# A minibinder along the strands of a fish galectin

The starting design is a 63-residue minibinder that lays its third and fourth strands against strands of a galectin from Paramormyrops kingsleyae.

Target sequence: GGLGPLVPVKGTLSVFVLRKRFTVDLCRGGDIAMHMKLHFDDDGGQSVVRNSMVSGEWGTVERELSCFPFARGDPFELKILCTDSEFKVTGNGDYLFEFKHRIQELDSINHLGIYNDATLTGVSMDTLP

Starting binder sequence: MKKRYRYRKQEIYKEKDGTVIVVNIYVDEDDPDRIRYELFRYDKKGNLIPVLLGPAEIKLVKQ

Strand 3 pairs its backbone with target L112, I114 and N116, while strand 4 runs between target F76 to C82 and target G122 to D126. The loop joining them lies near target F87 and I109. All structures and effects described here come from computation, with no experimental measurement behind them.

Each step makes substitutions in the reference, the best design so far. Residues belong to the binder unless labelled as the target's.

## Strand 3 and the margins of the interface

Step 1 changes R to Y at position 34, I to G at 35 and E to Y at 38, and predicted binding is about the same. On strand 3, Y34 rests against target D117, removing a positive charge near target R21, and Y38 meets target Y115. G35, however, loses the backbone hydrogen bond to target N116. Gains and losses may cancel, and the starting design remains the reference.

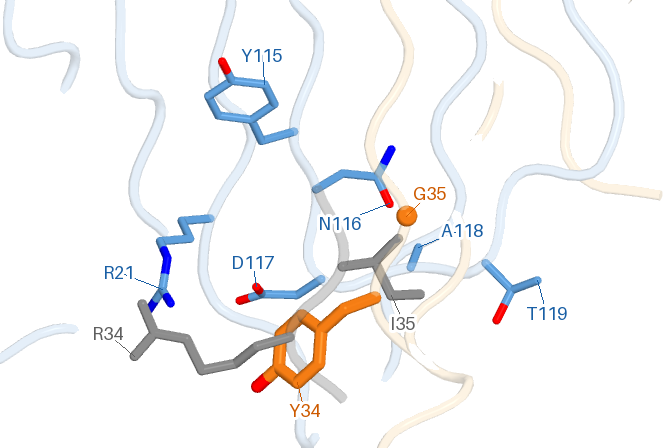
R34Y and I35G near target R21, Y115, N116 and D117, with old side chains gray, new ones orange and target residues blue. Here and below, any dashes link polar atoms that lie close in one sampled model; the description keeps to bonds found in a majority of the models.

In step 2, Y to F at position 5, I to S at 12 and I to V at 58 leave the modelled interface no better or worse. F5 gives up contact with target Y115, and position 12 stays clear of the target. V58 keeps its backbone bond to target I80 and touches target M125, so the smaller side chain seems tolerated. The reference stands.

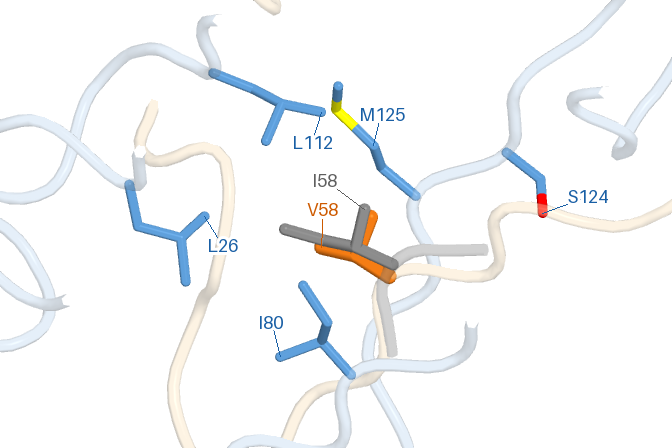
I58V with target L26, I80, L112 and M125.

Step 3 brings K to R at position 3, D to F at 33 and Q to E at 63, with little effect on predicted binding. Position 3 makes no lasting contact. F33 leans on target V15 and R19, and E63 trades contact with target T12 for a backbone hydrogen bond to target T121. These new contacts bring no net benefit, and nothing is kept.

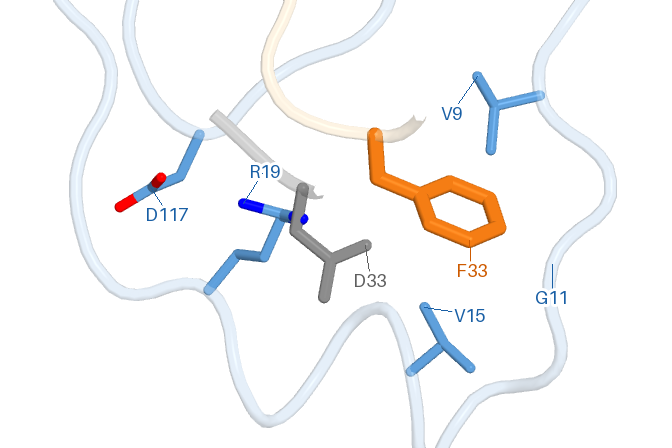
D33F beside target V15, R19 and D117.

## Side chains along strands 3 and 4

With F to E at position 40, I to L at 49 and K to Q at 59, step 4 gives a better predicted binder. F40 simply lies against target H111, whereas E40 also hydrogen-bonds to it. Q59 adds a hydrogen bond to target E77 and removes a positive charge beside target K79. Loop position 49 only grazes target N110 in either form. The polar contacts are the likely explanation, though neither is tested alone. This design becomes the reference.

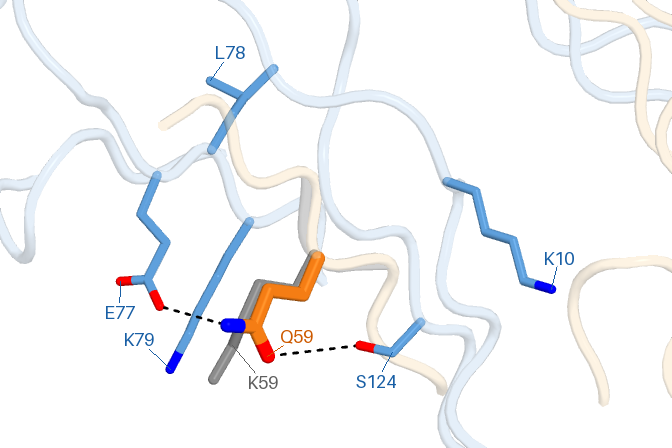
K59Q alongside target E77, K79 and S124.

Step 5 substitutes R to Q at position 36, L to V at 48 and Q to N at 59, and the modelled interface deteriorates. Q36 still meets target Y115, but V48 hardly reaches target N110. The shorter N59 loses target E77 and bonds to target S124 and D126 instead. Reduced reach at 48 or 59 may be the cost, and the variant is dropped.

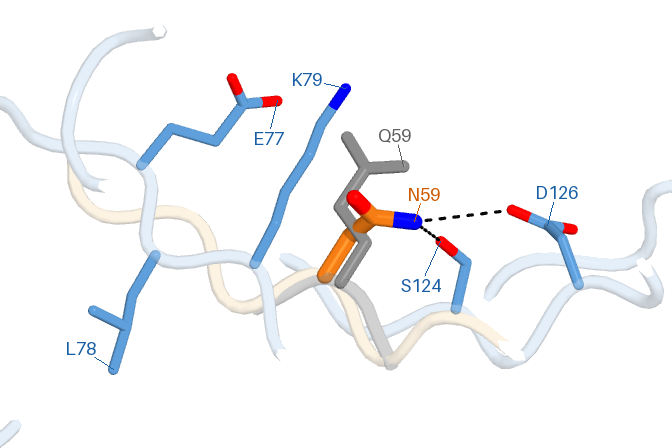
Q59N with target E77, K79, S124 and D126.

Step 6 makes Y to F at position 37, E to N at 57 and K to H at 62. Predicted binding is weaker. F37 keeps its nonpolar contacts but lacks the hydroxyl to bond with the backbone of target L120. N57 loses target K79 and L128 and its backbone pairing with target D126, while H62 stays paired with target F76. The losses at 37 and 57 are both plausible causes, and the reference is unchanged.

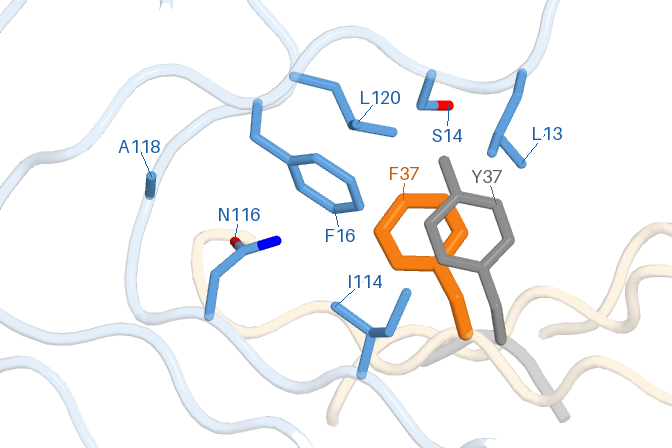
Y37F among target L13, F16, I114 and L120.

Y to V at position 37, V to Q at 51 and L to Q at 60 make step 7 a far poorer predicted binder. No reliable placement emerges, so its contacts cannot be read. In the reference, Y37 covers target I114 and L120, V51 sits against target I109, and L60 lies among target F22, L78, I114 and V123. Shrinking one and making the others polar probably strips away too much hydrophobic contact. The variant is discarded.

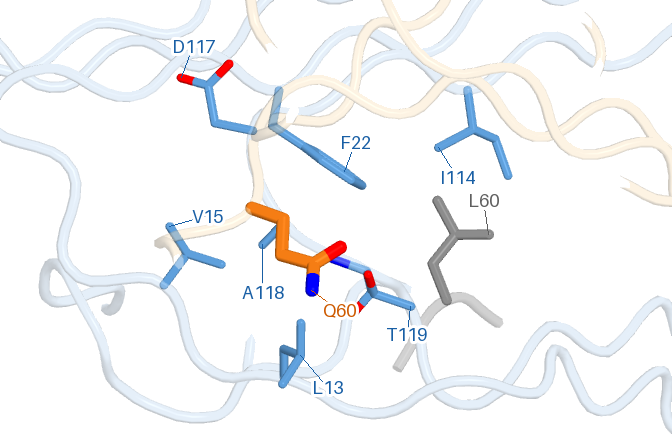
L60Q near target F22 and I114, with the variant superimposed on the earlier design's pose.

In step 8, E to F at position 40, L to V at 52 and Q to E at 63 weaken predicted binding. F40 cannot hydrogen-bond to target H111. V52 retains target C82 and F87 and touches target I109, but falls short of target L26. E63 leaves target T121, although this substitution was tolerated in step 3. That points toward 40 or 52, and none of the changes is kept.

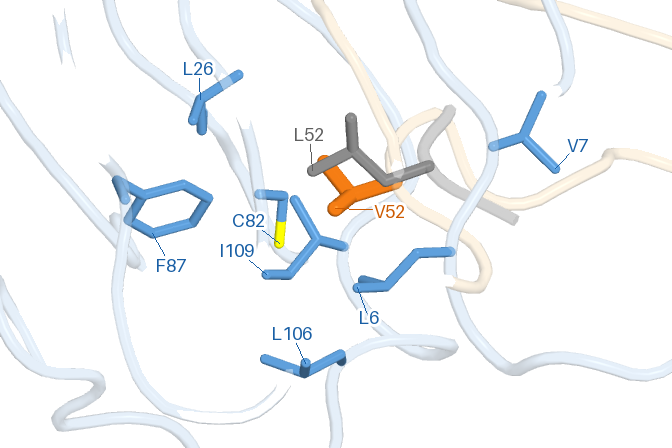
L52V amid target L26, C82, F87 and I109.

Step 9 combines E to L at position 40, E to N at 57 and K to Q at 62, and yields a poorer predicted binder. L40 touches target H111 without a hydrogen bond. As the binder moves, N57 and Q62 lose their backbone pairing with target D126 and F76, and Q59 lets go of target E77. Strand 4 appears to loosen, and the reference holds.

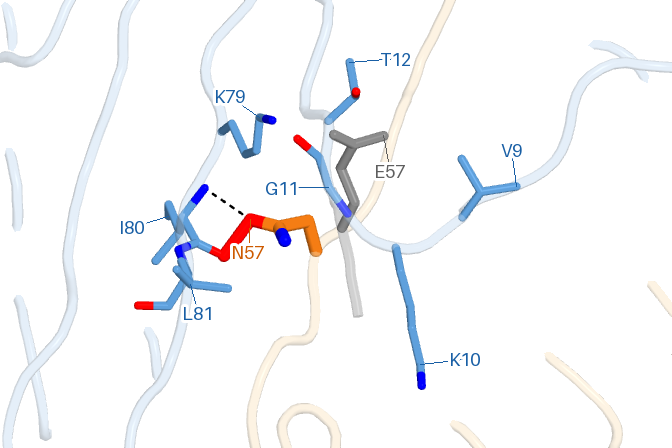
E57N near target K79, I80 and L81.

The substitutions in step 10 are E to Y at position 38, E to Y at 57 and L to Y at 60, and the modelled interface deteriorates. Y38 exchanges target H111 for target G113 and Y115, and Y57 keeps only target L128. Y60 loses both the hydrophobic surroundings of L60 and its backbone bond to target L78. The rings may be too bulky for strand 4 to stay seated, since the binder is displaced and I58 also unpairs from target I80. The variant is set aside.

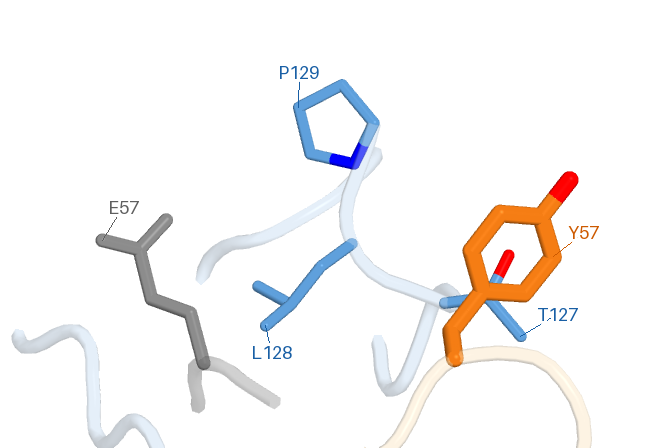
E57Y by target T127, L128 and P129, with the old binder superimposed on the new pose.

## Strand 1 and the connecting loop

Step 11 changes only E to Q at position 15, and predicted binding holds level. E15, on strand 1, has no lasting contact, and Q15 merely brushes target L6, V7 and M125. The charge seems to matter little here, so E15 stays.

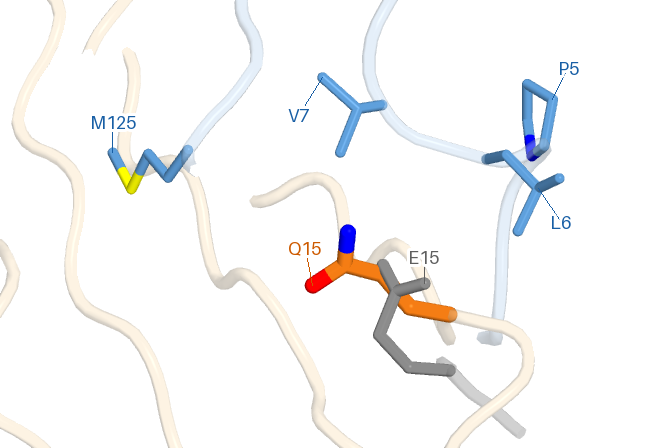
E15Q near target L6, V7 and M125.

Step 12 restores the starting residue with L to I at position 49, and predicted binding is stronger. Both side chains only graze target N110, so local contacts do not explain the result. The binder settles differently: D31 forms a salt bridge with target R19 and L52 a backbone bond with target V9, while I35 and P55 lose theirs to target N116 and L128. Isoleucine, branched close to the backbone, may favor a different loop shape. This design is the new reference.

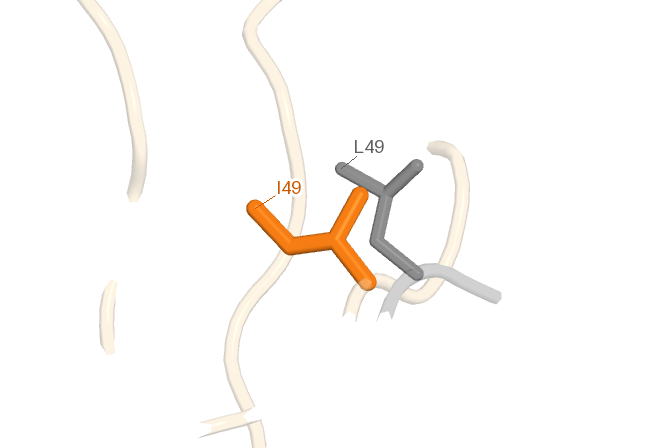
L49I, with no target residue near enough to be drawn.

Step 13 introduces D to N at position 33, L to H at 52 and I to V at 58, and the modelled interface deteriorates sharply. N33 is scarcely in contact, and V58, tolerated earlier, touches target L112. H52 bonds to the backbone of target L106 but loses target V9, L26 and I80 as the binder moves. A polar ring in this hydrophobic site is the likeliest problem. The reference is retained.

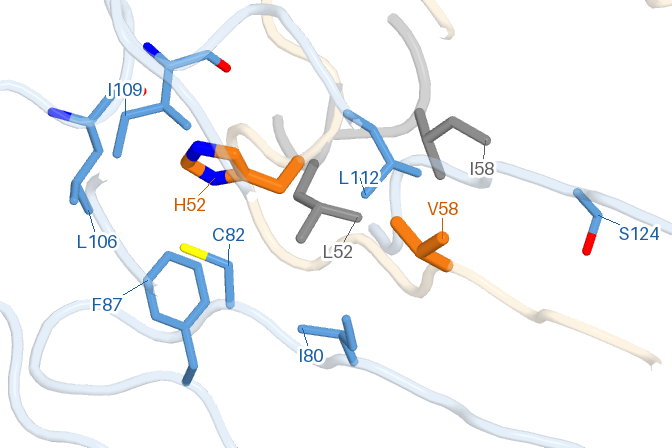
L52H and I58V with target I80, C82, F87, L106 and L112.

After L to N at position 48, V to L at 51 and L to V at 52 in step 14, predicted binding is much weaker. N48 hydrogen-bonds to target N110. The larger L51 leaves the side chain of target I109 for target L112 and M125, and V52 keeps only target C82. The rearranged loop seems to fill its hydrophobic site poorly, and the variant is dropped.

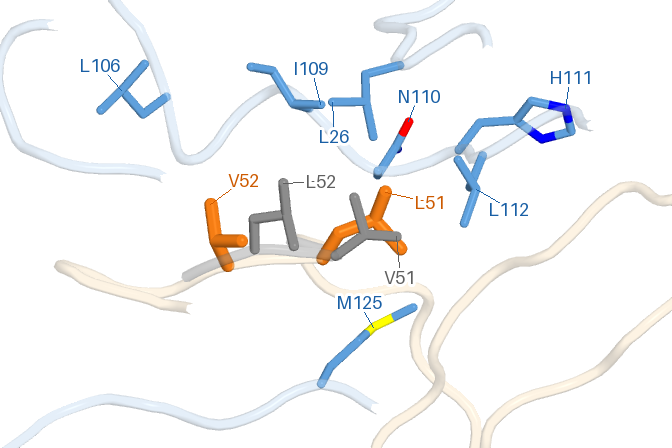
V51L and L52V near target L26, I109, L112 and M125.

Step 15, with D to T at position 33, E to S at 40 and V to L at 51, produces a much poorer predicted binder. T33 stays marginal, and S40 keeps a hydrogen bond to target H111 but less contact with it. L51 moves toward target L112 and M125 as before. Its presence in both large declines suggests a size limit at 51, though it never appears alone. Nothing carries forward.

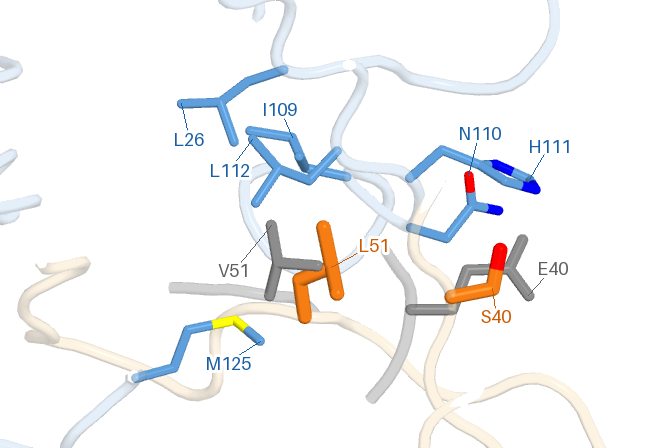
V51L and E40S beside target I109, H111, L112 and M125.

## Side chains on the loop and its flanking strands

In step 16, Y to W at position 37, L to F at 39 and L to F at 53 give weaker predicted binding. W37 loses the hydrogen bond to target L120 and meets target K10 and G11. F39 spreads to target V9, I114 and M125, while F53 leaves target L106 and D107. The extra bulk appears to reposition the binder without improving its fit, so the reference stays.

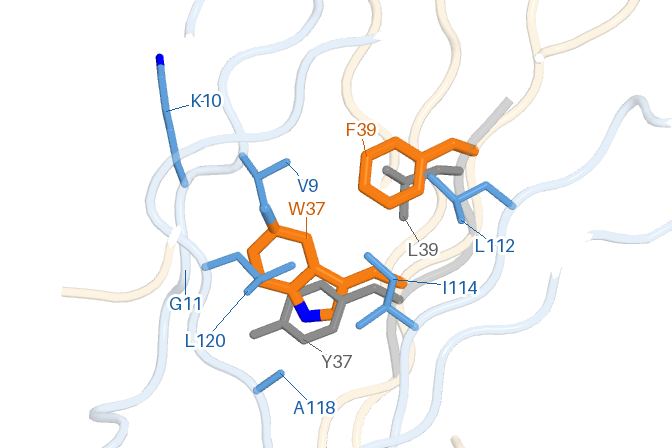
Y37W and L39F with target V9, K10, L112, I114 and L120.

Step 17 applies E to W at position 15, L to F at 52 and L to R at 53, and the modelled interface deteriorates. W15 only brushes target L6. F52 keeps target L26, C82 and F87 but loses target I80 and the backbone bond to target V9, and R53 abandons target L106 and D107. The loop may prefer compact aliphatic side chains, and this variant is not adopted.

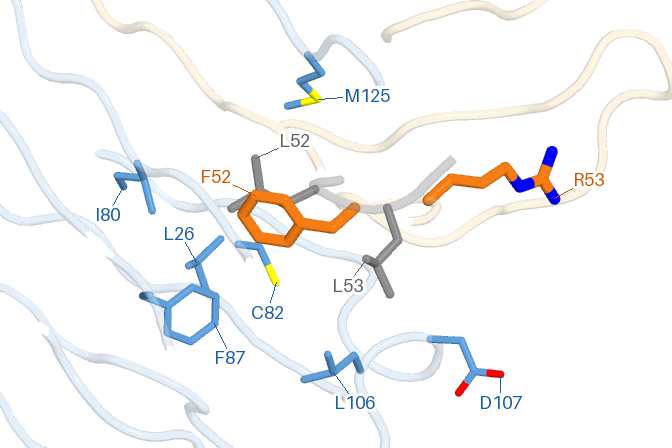
L52F and L53R near target L26, C82, F87, L106 and D107.

Step 18 changes R to D at position 34, E to D at 40 and K to L at 62, and the modelled interface improves. D34 gives up a salt bridge with target D117, but removes a like charge near target R19 and R21 and hydrogen-bonds to target N116. D40 keeps the bond to target H111. Whereas K62 has no lasting contact in the reference, L62 nestles among target F22, F76, L78 and L120 and pairs with the backbone of target F76. The binder resettles, and I35 pairs with target N116 again. Hydrophobic burial at 62 is an attractive explanation, but the credit is shared. All three substitutions are kept.

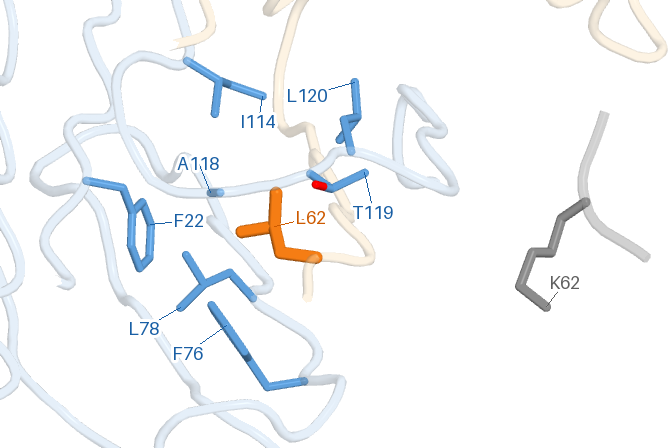
K62L among target F22, F76, L78 and L120, with the old binder superimposed on the new pose.

## The whole interface

The design from step 18 is the best overall, a far better predicted binder than the start, with a confidently modelled interface. It differs from the start by R34D, F40D, K59Q and K62L.

Final binder sequence: MKKRYRYRKQEIYKEKDGTVIVVNIYVDEDDPDDIRYELDRYDKKGNLIPVLLGPAEIQLVLQ

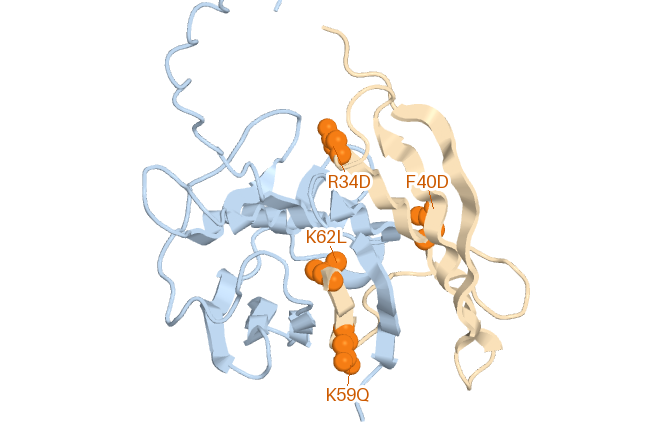
The final complex, with the target pale blue, the binder pale orange and side chains that differ from the start as orange spheres.

The predictions favor a binder whose strands 3 and 4 pair with the target's backbone and seat well-fitted hydrophobic side chains against it. These are tyrosine at 37, with its hydrogen bond to target L120, leucine at 39, 60 and 62, and valine at 51 with leucine at 52 in the loop. Isoleucine is preferred to leucine at 49, the only gain traced to a single substitution.

Around this core, the favored polar residues are aspartate at 34 near target N116, an acidic side chain at 40 for target H111, glutamate at 57 beside target K79, and glutamine at 59 for target E77. Although the evidence comes from combined substitutions, the predictions argue against polar or resized side chains at 51, 52 and 60, and against replacing Y37 or E57.